# Designing a minibinder against a lipoprotein

A phenylalanine sits in a loop of the target, a lipoprotein, where both helices of a 63-residue minibinder reach it. None of the binders described here has been made or tested, and every structure and effect on binding is a prediction.

Target sequence: MRTMKKNGLKVGLLGLVFFLSNCGAYNFSGADIGTAQSFQVNFFQNYADQTPGSVIVPGLGRDFTLALQDMINNLTSLSLTGSNGDLLYEGEIVGYKIVPMTATSDQRTSQNRLTMTVNVRFYNTTKEDADFEKRFSFFYDFDAAAPLPSIQAAAHEEIFERLTQDIFNASLGNW

Starting binder: PEKEIIQVIIAIIQVTALEILLEISDDGEEREIIKKMLKEYTIKLKQAIMFLKMAIYNEEHHQ

Here is the predicted structure of the unmutated complex.
């Protein structure tokens, strides 16, 4: 009797999982990895410091490369590889600059905007016409009185999360 | 973003059901299958959450 009730619960739970998977009105628009098993992220060299007014940030390329690796690794079953990946991400950081932003006529709300721009080349060896080259950009607004080092960690966390989300969606999203 | 919200809710229910199923399963082979399913559905949940965040942002700023 308890064994039969336990087996009934198991069947019920499995049935629930599969029933929800077959709910056509709410199709899951998950990552489109197809037959790919691995991914590779080549190092993103920082070229942003070559334009006038650019901010020099040591380790920016390394930090962004790792953020992109982590995003793909956390949101897919793909294995990270150093070579011959089924998917390849590469590119460059091409912008990292701060521009004053006057949010209101009230001087107490003066803001600066840190904007980061990356150029990404994506290759999918398992799927024709999936490759692209595209620029991605995002920003972080902060109090104009705050020195950059005091807000940089928070800014990178937010900017890298959004940039890597946008790259993930562009490469593996299913619209 | 109602579609994306519902997708997150569905994924949460699926992960929770699999966690319960793992808790009540005693067979080692059965448990390994459930653990594999749990890994797959957890990844789907993370994806659903990310897409919801993007959908909310896109509606506030542009298509």
């Amino acid at each position: 009797m308890r064994t039969m009730k336990k087996n009934g619960l198991k069947v019920g739970l499995l049935g629930l999982v599969f029933f929800l998977s077959n709910c056509g009105a709410y199709n899951f628009s998950g990552a489109d990895i197809g037959t790919a098993q691995s991914f590779q992220v080549n190092f993103f060299q920082n070229y942003a410091d070559q334009t006038p007014g650019s901010v020099i940030v040591p380790g920016l390329g390394r930090d962004f490369t790792l953020a992109l690796q982590d995003m793909i690794n956390n949101l897919t079953s793909l294995s990270l590889t150093g070579s011959n990946g089924d998917l390849l991400y590469e590119g460059e950081i091409v912008g990292y600059k701060i521009v004053p932003m006057t949010a209101t006529s009230d001087q107490r709300t003066s803001q600066n905007r840190l904007t980061m721009t990356v150029n990404v080349r994506f290759y999918n060896t398992t799927k024709e016409d999936a490759d692209f080259e595209k620029r991605f950009s995002f920003f972080y607004d902060f109090d104009a009185a705050a020195p950059l080092p005091s807000i940089q960690a928070a800014a990178h966390e937010e900017i890298f999360e959004r940039l890597t989300q946008d790259i993930f969606n562009a490469s593996l999203g299913n619209w | 973003p109602e579609k994306e919200i519902i997708q997150v809710i569905i994924a949460i229910i699926q992960v929770t059901a699999l966690e319960i199923l793992l808790e009540i399963s005693d067979d080692g082979e059965e448990r390994e299958i459930i653990k594999k399913m749990l890994k797959e559905y957890t990844i789907k949940l993370k994806q659903a959450i990310m897409f919801l965040k993007m959908a909310i942002y896109n509606e506030e700023h542009h298509q």

That phenylalanine is the target's Phe28. The binder's first helix lies mostly along a greasy target helix bearing Leu13, Val17 and Leu20. Its second helix passes Phe28 and continues toward the target's Leu75, Phe168 and Arg162. Each round mutates the binder and compares the result with the running best, initially the starting design.

1. What does Ile6Met + Ile43Leu + Phe51Arg do? The set is favored by the calculation and becomes the running best. Met6 keeps the contact with target Tyr26, while Leu43 adds target Leu75 to Thr76 and Ser77, although binder Gln47 stops packing against Leu75. Position 51 trades target Gly173 for Phe28 and Trp175, whose rings can accommodate arginine's long side chain. That may help, but no single mutation can take the credit.

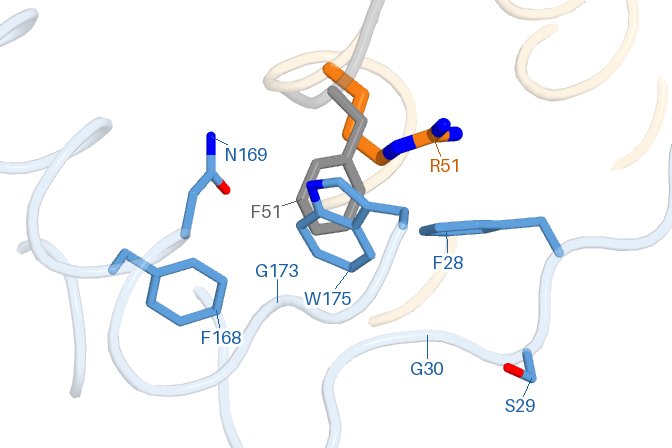
Phe51Arg, with the old side chain in gray, the new in orange, and target residues including Phe28, Gly173 and Trp175 in blue. Dashes in these pictures mark polar contacts in a single prediction; the discussion ignores those that don't recur across predictions.

2. How does Lys44Trp + Gln47Leu + Tyr57Asp fare? It is disfavored by the calculation. Trp44 stays against target Phe28 but loses lysine's hydrogen bond to its backbone. Leu47 exchanges hydrogen bonds to the target backbone at Ala31 and Leu75 for packing against Leu75 and Phe168. Asp57 forms a salt bridge with target Arg162 but gives up tyrosine's contact with Phe138. Any of these losses could matter.

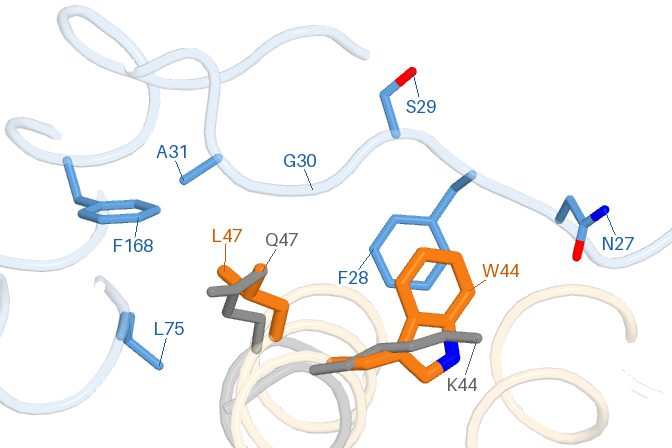
Gln47Leu and Lys44Trp beside target Phe28, Ala31, Leu75 and Phe168.

3. What about Tyr57Arg alone? The calculation disfavors it. Tyrosine rests against the target's Phe138 and Arg162, whereas arginine makes a salt bridge with Glu161 and a hydrogen bond to Gln165. The new polar links apparently do not repay the loss of the ring's packing.

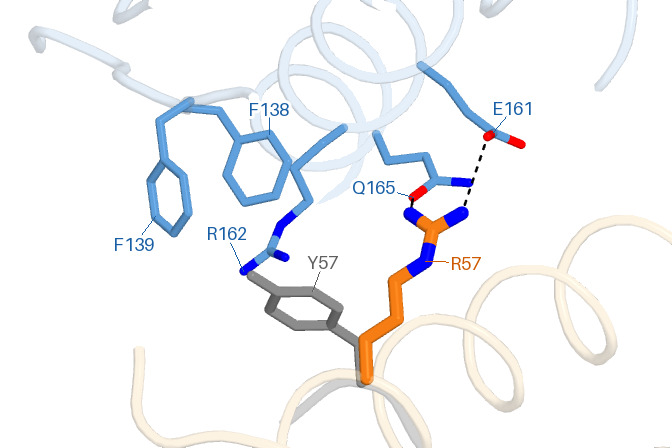
Tyr57Arg among target Phe138, Glu161, Arg162 and Gln165.

4. Where does Ile20Gln + Lys53Asp + Met54His lead? This combination is disfavored. Gln20 still meets target Leu13, but now sets a polar amide against a hydrocarbon. Reversing the charge at position 53 moves its salt bridge from target Glu161 to Arg162. His54 replaces packing against target Gln165 with hydrogen bonds to Asp166 and Asn169. Making two greasy positions polar may cost more than those bonds return.

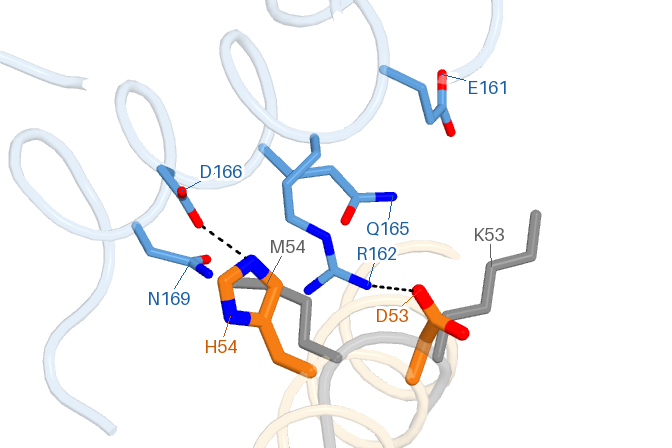
Met54His and Lys53Asp facing target Glu161, Arg162, Asp166 and Asn169.

5. What comes of Met54Arg + Tyr57Arg + Asn58Arg? The three arginines are disfavored by the calculation. Arg54 leaves target Gln165 to bond with the backbone of Trp175. Arg57 bonds to target Gln165 but loses Phe138 and brings its positive charge close to Arg162. Arg58 drops asparagine's hydrogen bond to that same arginine and finds no lasting partner. Charge repulsion and lost packing are both plausible causes.

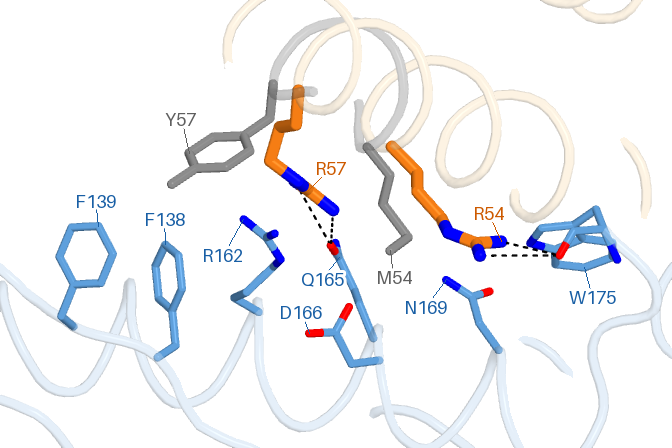
Tyr57Arg and Met54Arg with target Phe138, Arg162, Gln165 and Trp175.

6. Does Met37Tyr change the picture? The calculation is essentially indifferent, so Met37 stays. Methionine touches the target's Leu14 and Phe18, while tyrosine touches only Phe18. Contact between two rings may roughly make up for the lost leucine.

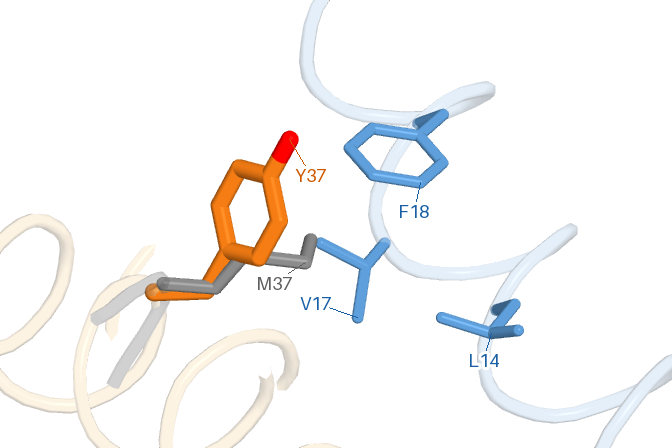
Met37Tyr next to target Leu14, Val17 and Phe18.

7. What happens with Gln47Trp? It is strongly disfavored. Tryptophan retains the target's Phe28, Gly30 and Ala31 and adds Leu75, Phe168 and Gly173, but glutamine's hydrogen bonds to the target backbone disappear. The added contacts alone would not suggest such a setback. Perhaps the rigid double ring fits too awkwardly to compensate for the missing bonds.

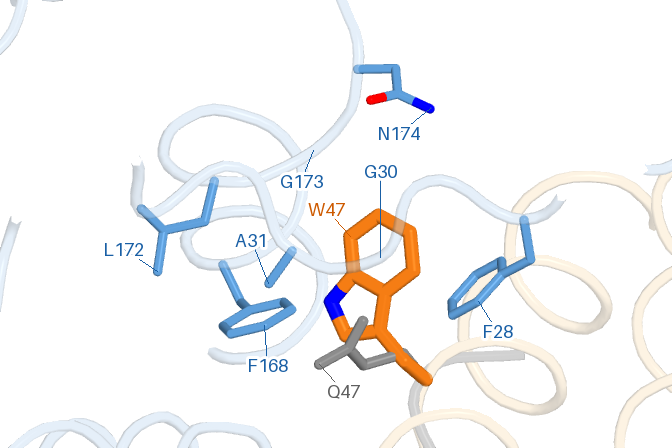
Gln47Trp amid target Phe28, Gly30, Ala31, Phe168 and Gly173.

8. How is Gln7Lys + Ala17Leu + Ser25Thr received? The calculation disfavors the trio. Lys7 keeps target Tyr26 and Phe28, Leu17 firms up glancing contacts with target Leu16 and Val17, and Thr25 settles against target Lys10. Meanwhile, the binder's Ile10, Ile13 and Gln14 lose their packing against target Leu20, Leu16 and Val17, respectively. The bulkier residue at position 17 may be propping the helices apart, though it is not tried alone.

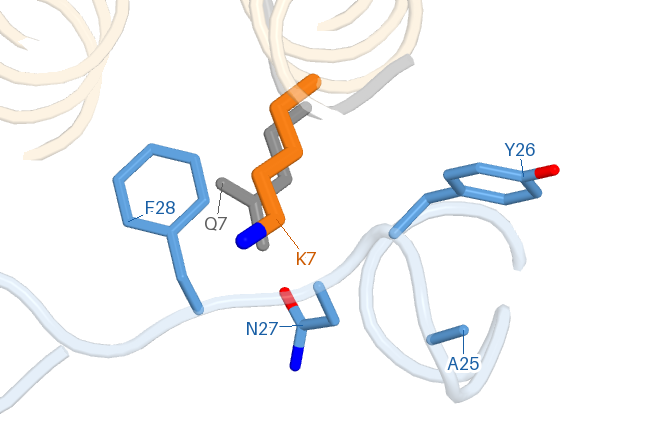
Gln7Lys near target Tyr26 and Phe28.

9. What is the effect of Lys46Thr + Arg51Met + Tyr57Asp? The variant is disfavored. Thr46 and the binder's Gln47 both gain packing against target Leu75. However, Met51 holds only target Trp175, letting go of Phe28, and Asp57 loses target Phe138 and merely grazes Arg162. Every variant so far that replaces Tyr57 has fallen behind, which suggests that its ring is useful.

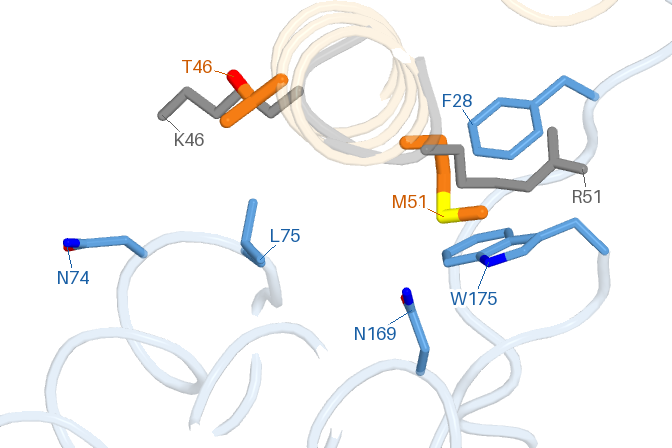
Arg51Met and Lys46Thr with target Phe28, Asn74, Leu75 and Trp175.

10. How does Ile24Val + Leu43Tyr + Arg51Leu turn out? It is heavily disfavored by the calculation, which cannot place the binder reliably. In the running best, Ile24 lies against target Leu9 and Lys10, Leu43 against target Leu75, Thr76 and Ser77, and Arg51 against target Phe28 and Trp175. Three separate patches change at once, and there are no trustworthy new contacts to show which is responsible.

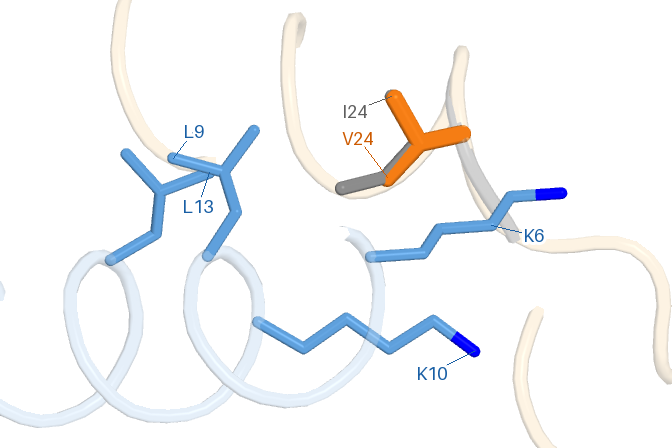
Ile24Val laid onto the earlier design's pose, with target Lys6, Leu9, Lys10 and Leu13.

11. And Asp26Gln + Glu30Asn + Met50His? These mutations are strongly disfavored too, and no dependable binding arrangement emerges. The binder's Asp26 and Glu30 form salt bridges with target Lys6 and Lys10, which neutral amides cannot reproduce. Met50 nestles among target Leu75, Gln165, Phe168 and Trp175, a mostly nonpolar setting that probably suits histidine less well. Either kind of loss could explain the result.

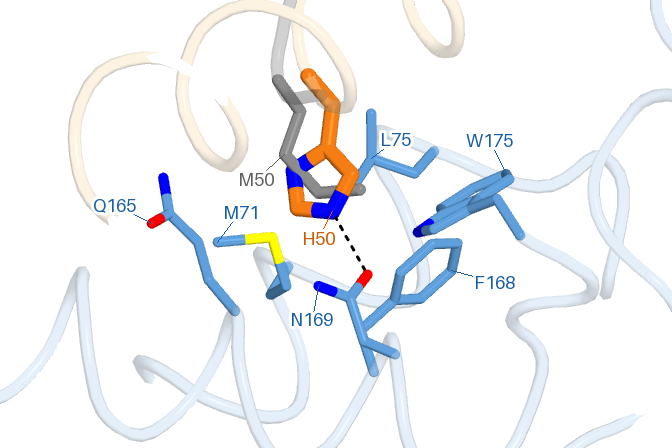
Met50His among target Leu75, Gln165, Phe168 and Trp175.

12. What does Lys46Trp do by itself? The calculation sharply disfavors it and leaves the binder's position uncertain. Lysine only brushes the target's Asn74 and Leu75, so lost contacts hardly explain the drop. There may simply be no room for a large ring at this edge of the interface.

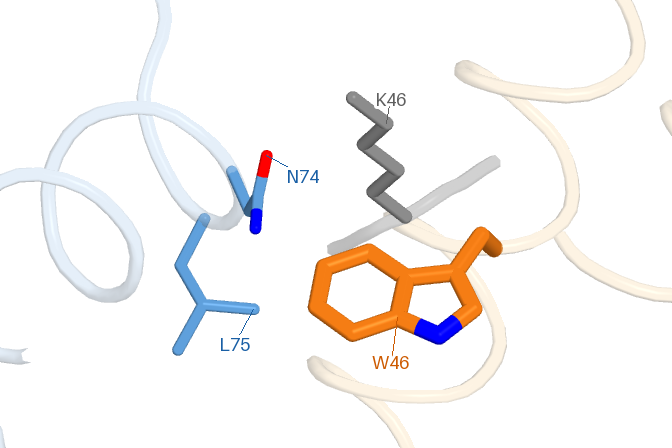
Lys46Trp beside target Asn74 and Leu75.

13. Does Asn58Glu make a difference? It comes out about level with the running best and is not kept. A hydrogen bond to target Arg162 becomes a salt bridge with the same residue. Water competes for charged groups, which may be why the pairing brings no clear predicted gain.

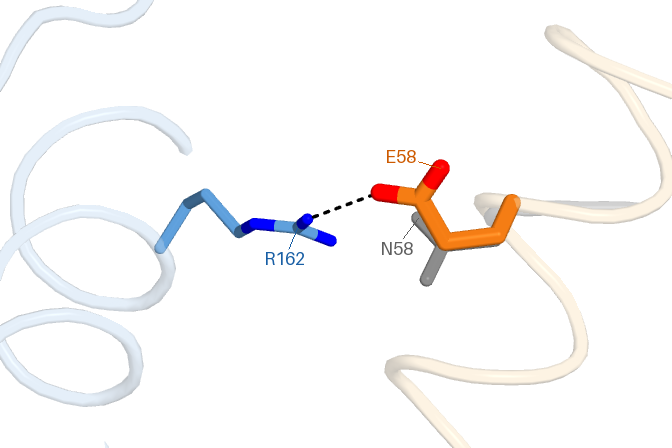
Asn58Glu facing target Arg162.

14. How does Arg51Leu fare alone? It is favored by the calculation and joins the running best. Leucine touches the same target rings as arginine, Phe28 and Trp175, and plausibly covers them without the cost of partly burying a charge. The gain comes even though binder Leu21 loses target Leu14 and binder Tyr57 loses target Arg162. The setback in round 10 therefore seems to involve the other two mutations.

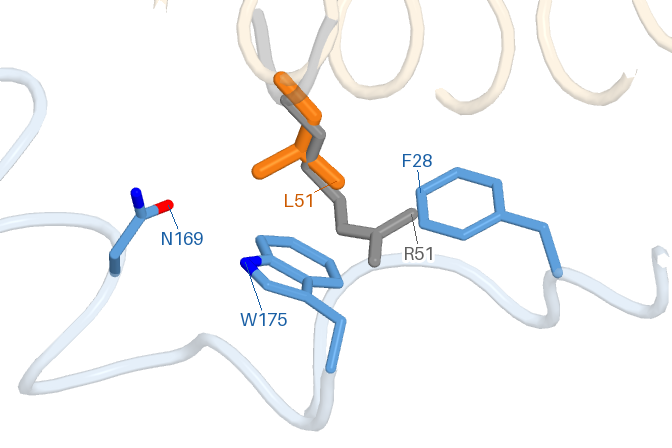
Arg51Leu with target Phe28, Asn169 and Trp175.

15. What follows from Met6Ile + Leu43Arg + Met54Gln? The set is strongly disfavored, with no credible model of the complex. Position 6, next to target Tyr26, merely returns to its starting residue. The likelier causes are the charge replacing Leu43, which rests on target Leu75, Thr76 and Ser77, and the amide replacing Met54, which lies along target Arg162 and Gln165. This round cannot separate them.

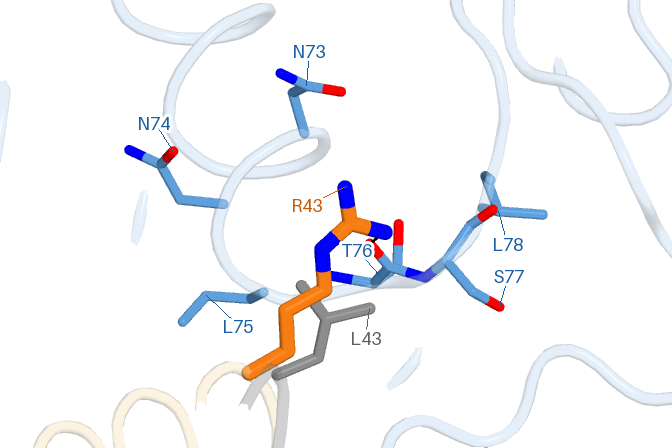
Leu43Arg alongside target Leu75, Thr76 and Ser77.

16. What does Lys44Arg bring? The calculation has no real preference, and the running best is unchanged. Arginine keeps lysine's packing against target Phe28, adds a hydrogen bond to its backbone and reaches Ser29. These extra contacts seem to be worth little on their own.

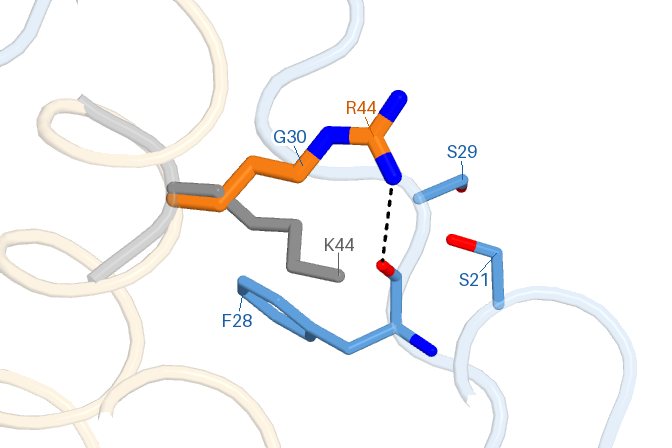
Lys44Arg near target Phe28, Ser29 and Gly30.

17. Where does Ser25Thr + Lys44Arg + Gln47Ile land? Favored by the calculation, it becomes the running best. Thr25 makes fuller contact with target Lys10, and Arg44 repeats its contacts from round 16. Ile47 gives up glutamine's hydrogen bonds to the target backbone but keeps its packing partners and adds target Trp175. The binder's Gln7 and Ala48 lose touch with target Phe28. Since Lys44Arg alone is neutral, the gain probably needs Ile47, Thr25 or both, and a compact nonpolar side chain would suit the rings around position 47.

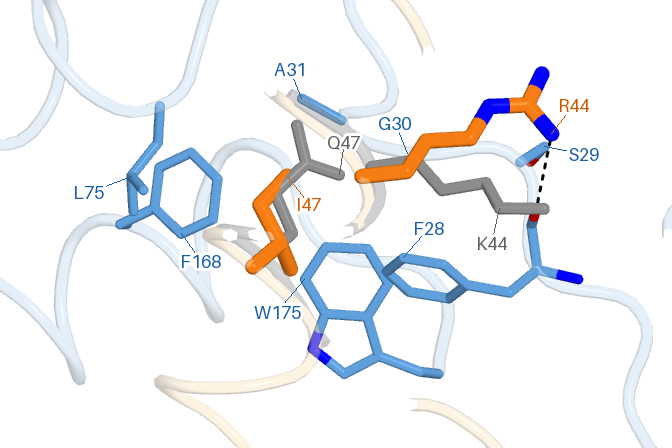
Gln47Ile and Lys44Arg with target Phe28, Ser29, Leu75, Phe168 and Trp175.

The design from round 17 is the best overall, and the calculation strongly favors it over the start. It carries Ile6Met + Ser25Thr + Ile43Leu + Lys44Arg + Gln47Ile + Phe51Leu, and its interface is predicted with confidence.

Final binder: PEKEIMQVIIAIIQVTALEILLEITDDGEEREIIKKMLKEYTLRLKIAIMLLKMAIYNEEHHQ

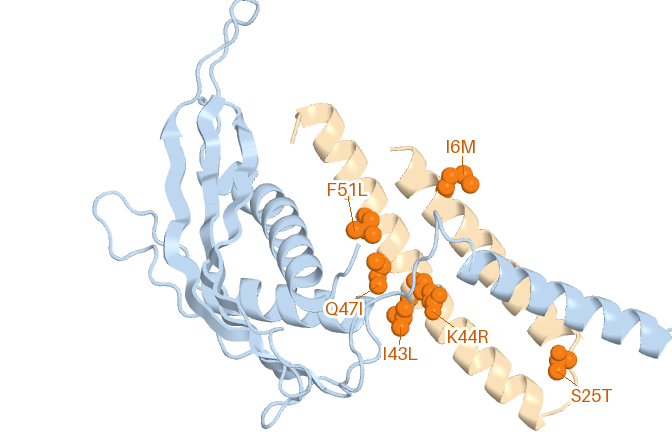
The final complex, with the target in pale blue, the binder in pale orange and the side chains that differ from the start as orange spheres.

What does this target want from a binder? The predictions favor medium-sized nonpolar side chains over its Phe28, Leu75, Phe168 and Trp175. The binder supplies Leu43, Ile47, Met50 and Leu51, though only the benefit of Leu51 is shown in isolation. Beside them, position 44 accepts lysine or arginine. Farther along, the predictions favor keeping Tyr57 against target Phe138 and, less certainly, methionine at position 54.

Along the target's greasy helix, the favored designs retain the binder's nonpolar Ile10, Ile13, Ile20, Leu21 and Ile24. Binder Gln14 and Tyr41 hydrogen-bond to target Ser21, and the acidic residues at 26 and 30 pair with target Lys6 and Lys10.

The predictions argue against tryptophan at binder positions 46 and 47 and arginine at 57. Combined mutations also cast doubt on tyrosine or arginine at 43, extra bulk at 17 and clustered positive charge near target Arg162. In these models, an added salt bridge or hydrogen bond seems to count for less than a side chain whose size and polarity match its surroundings.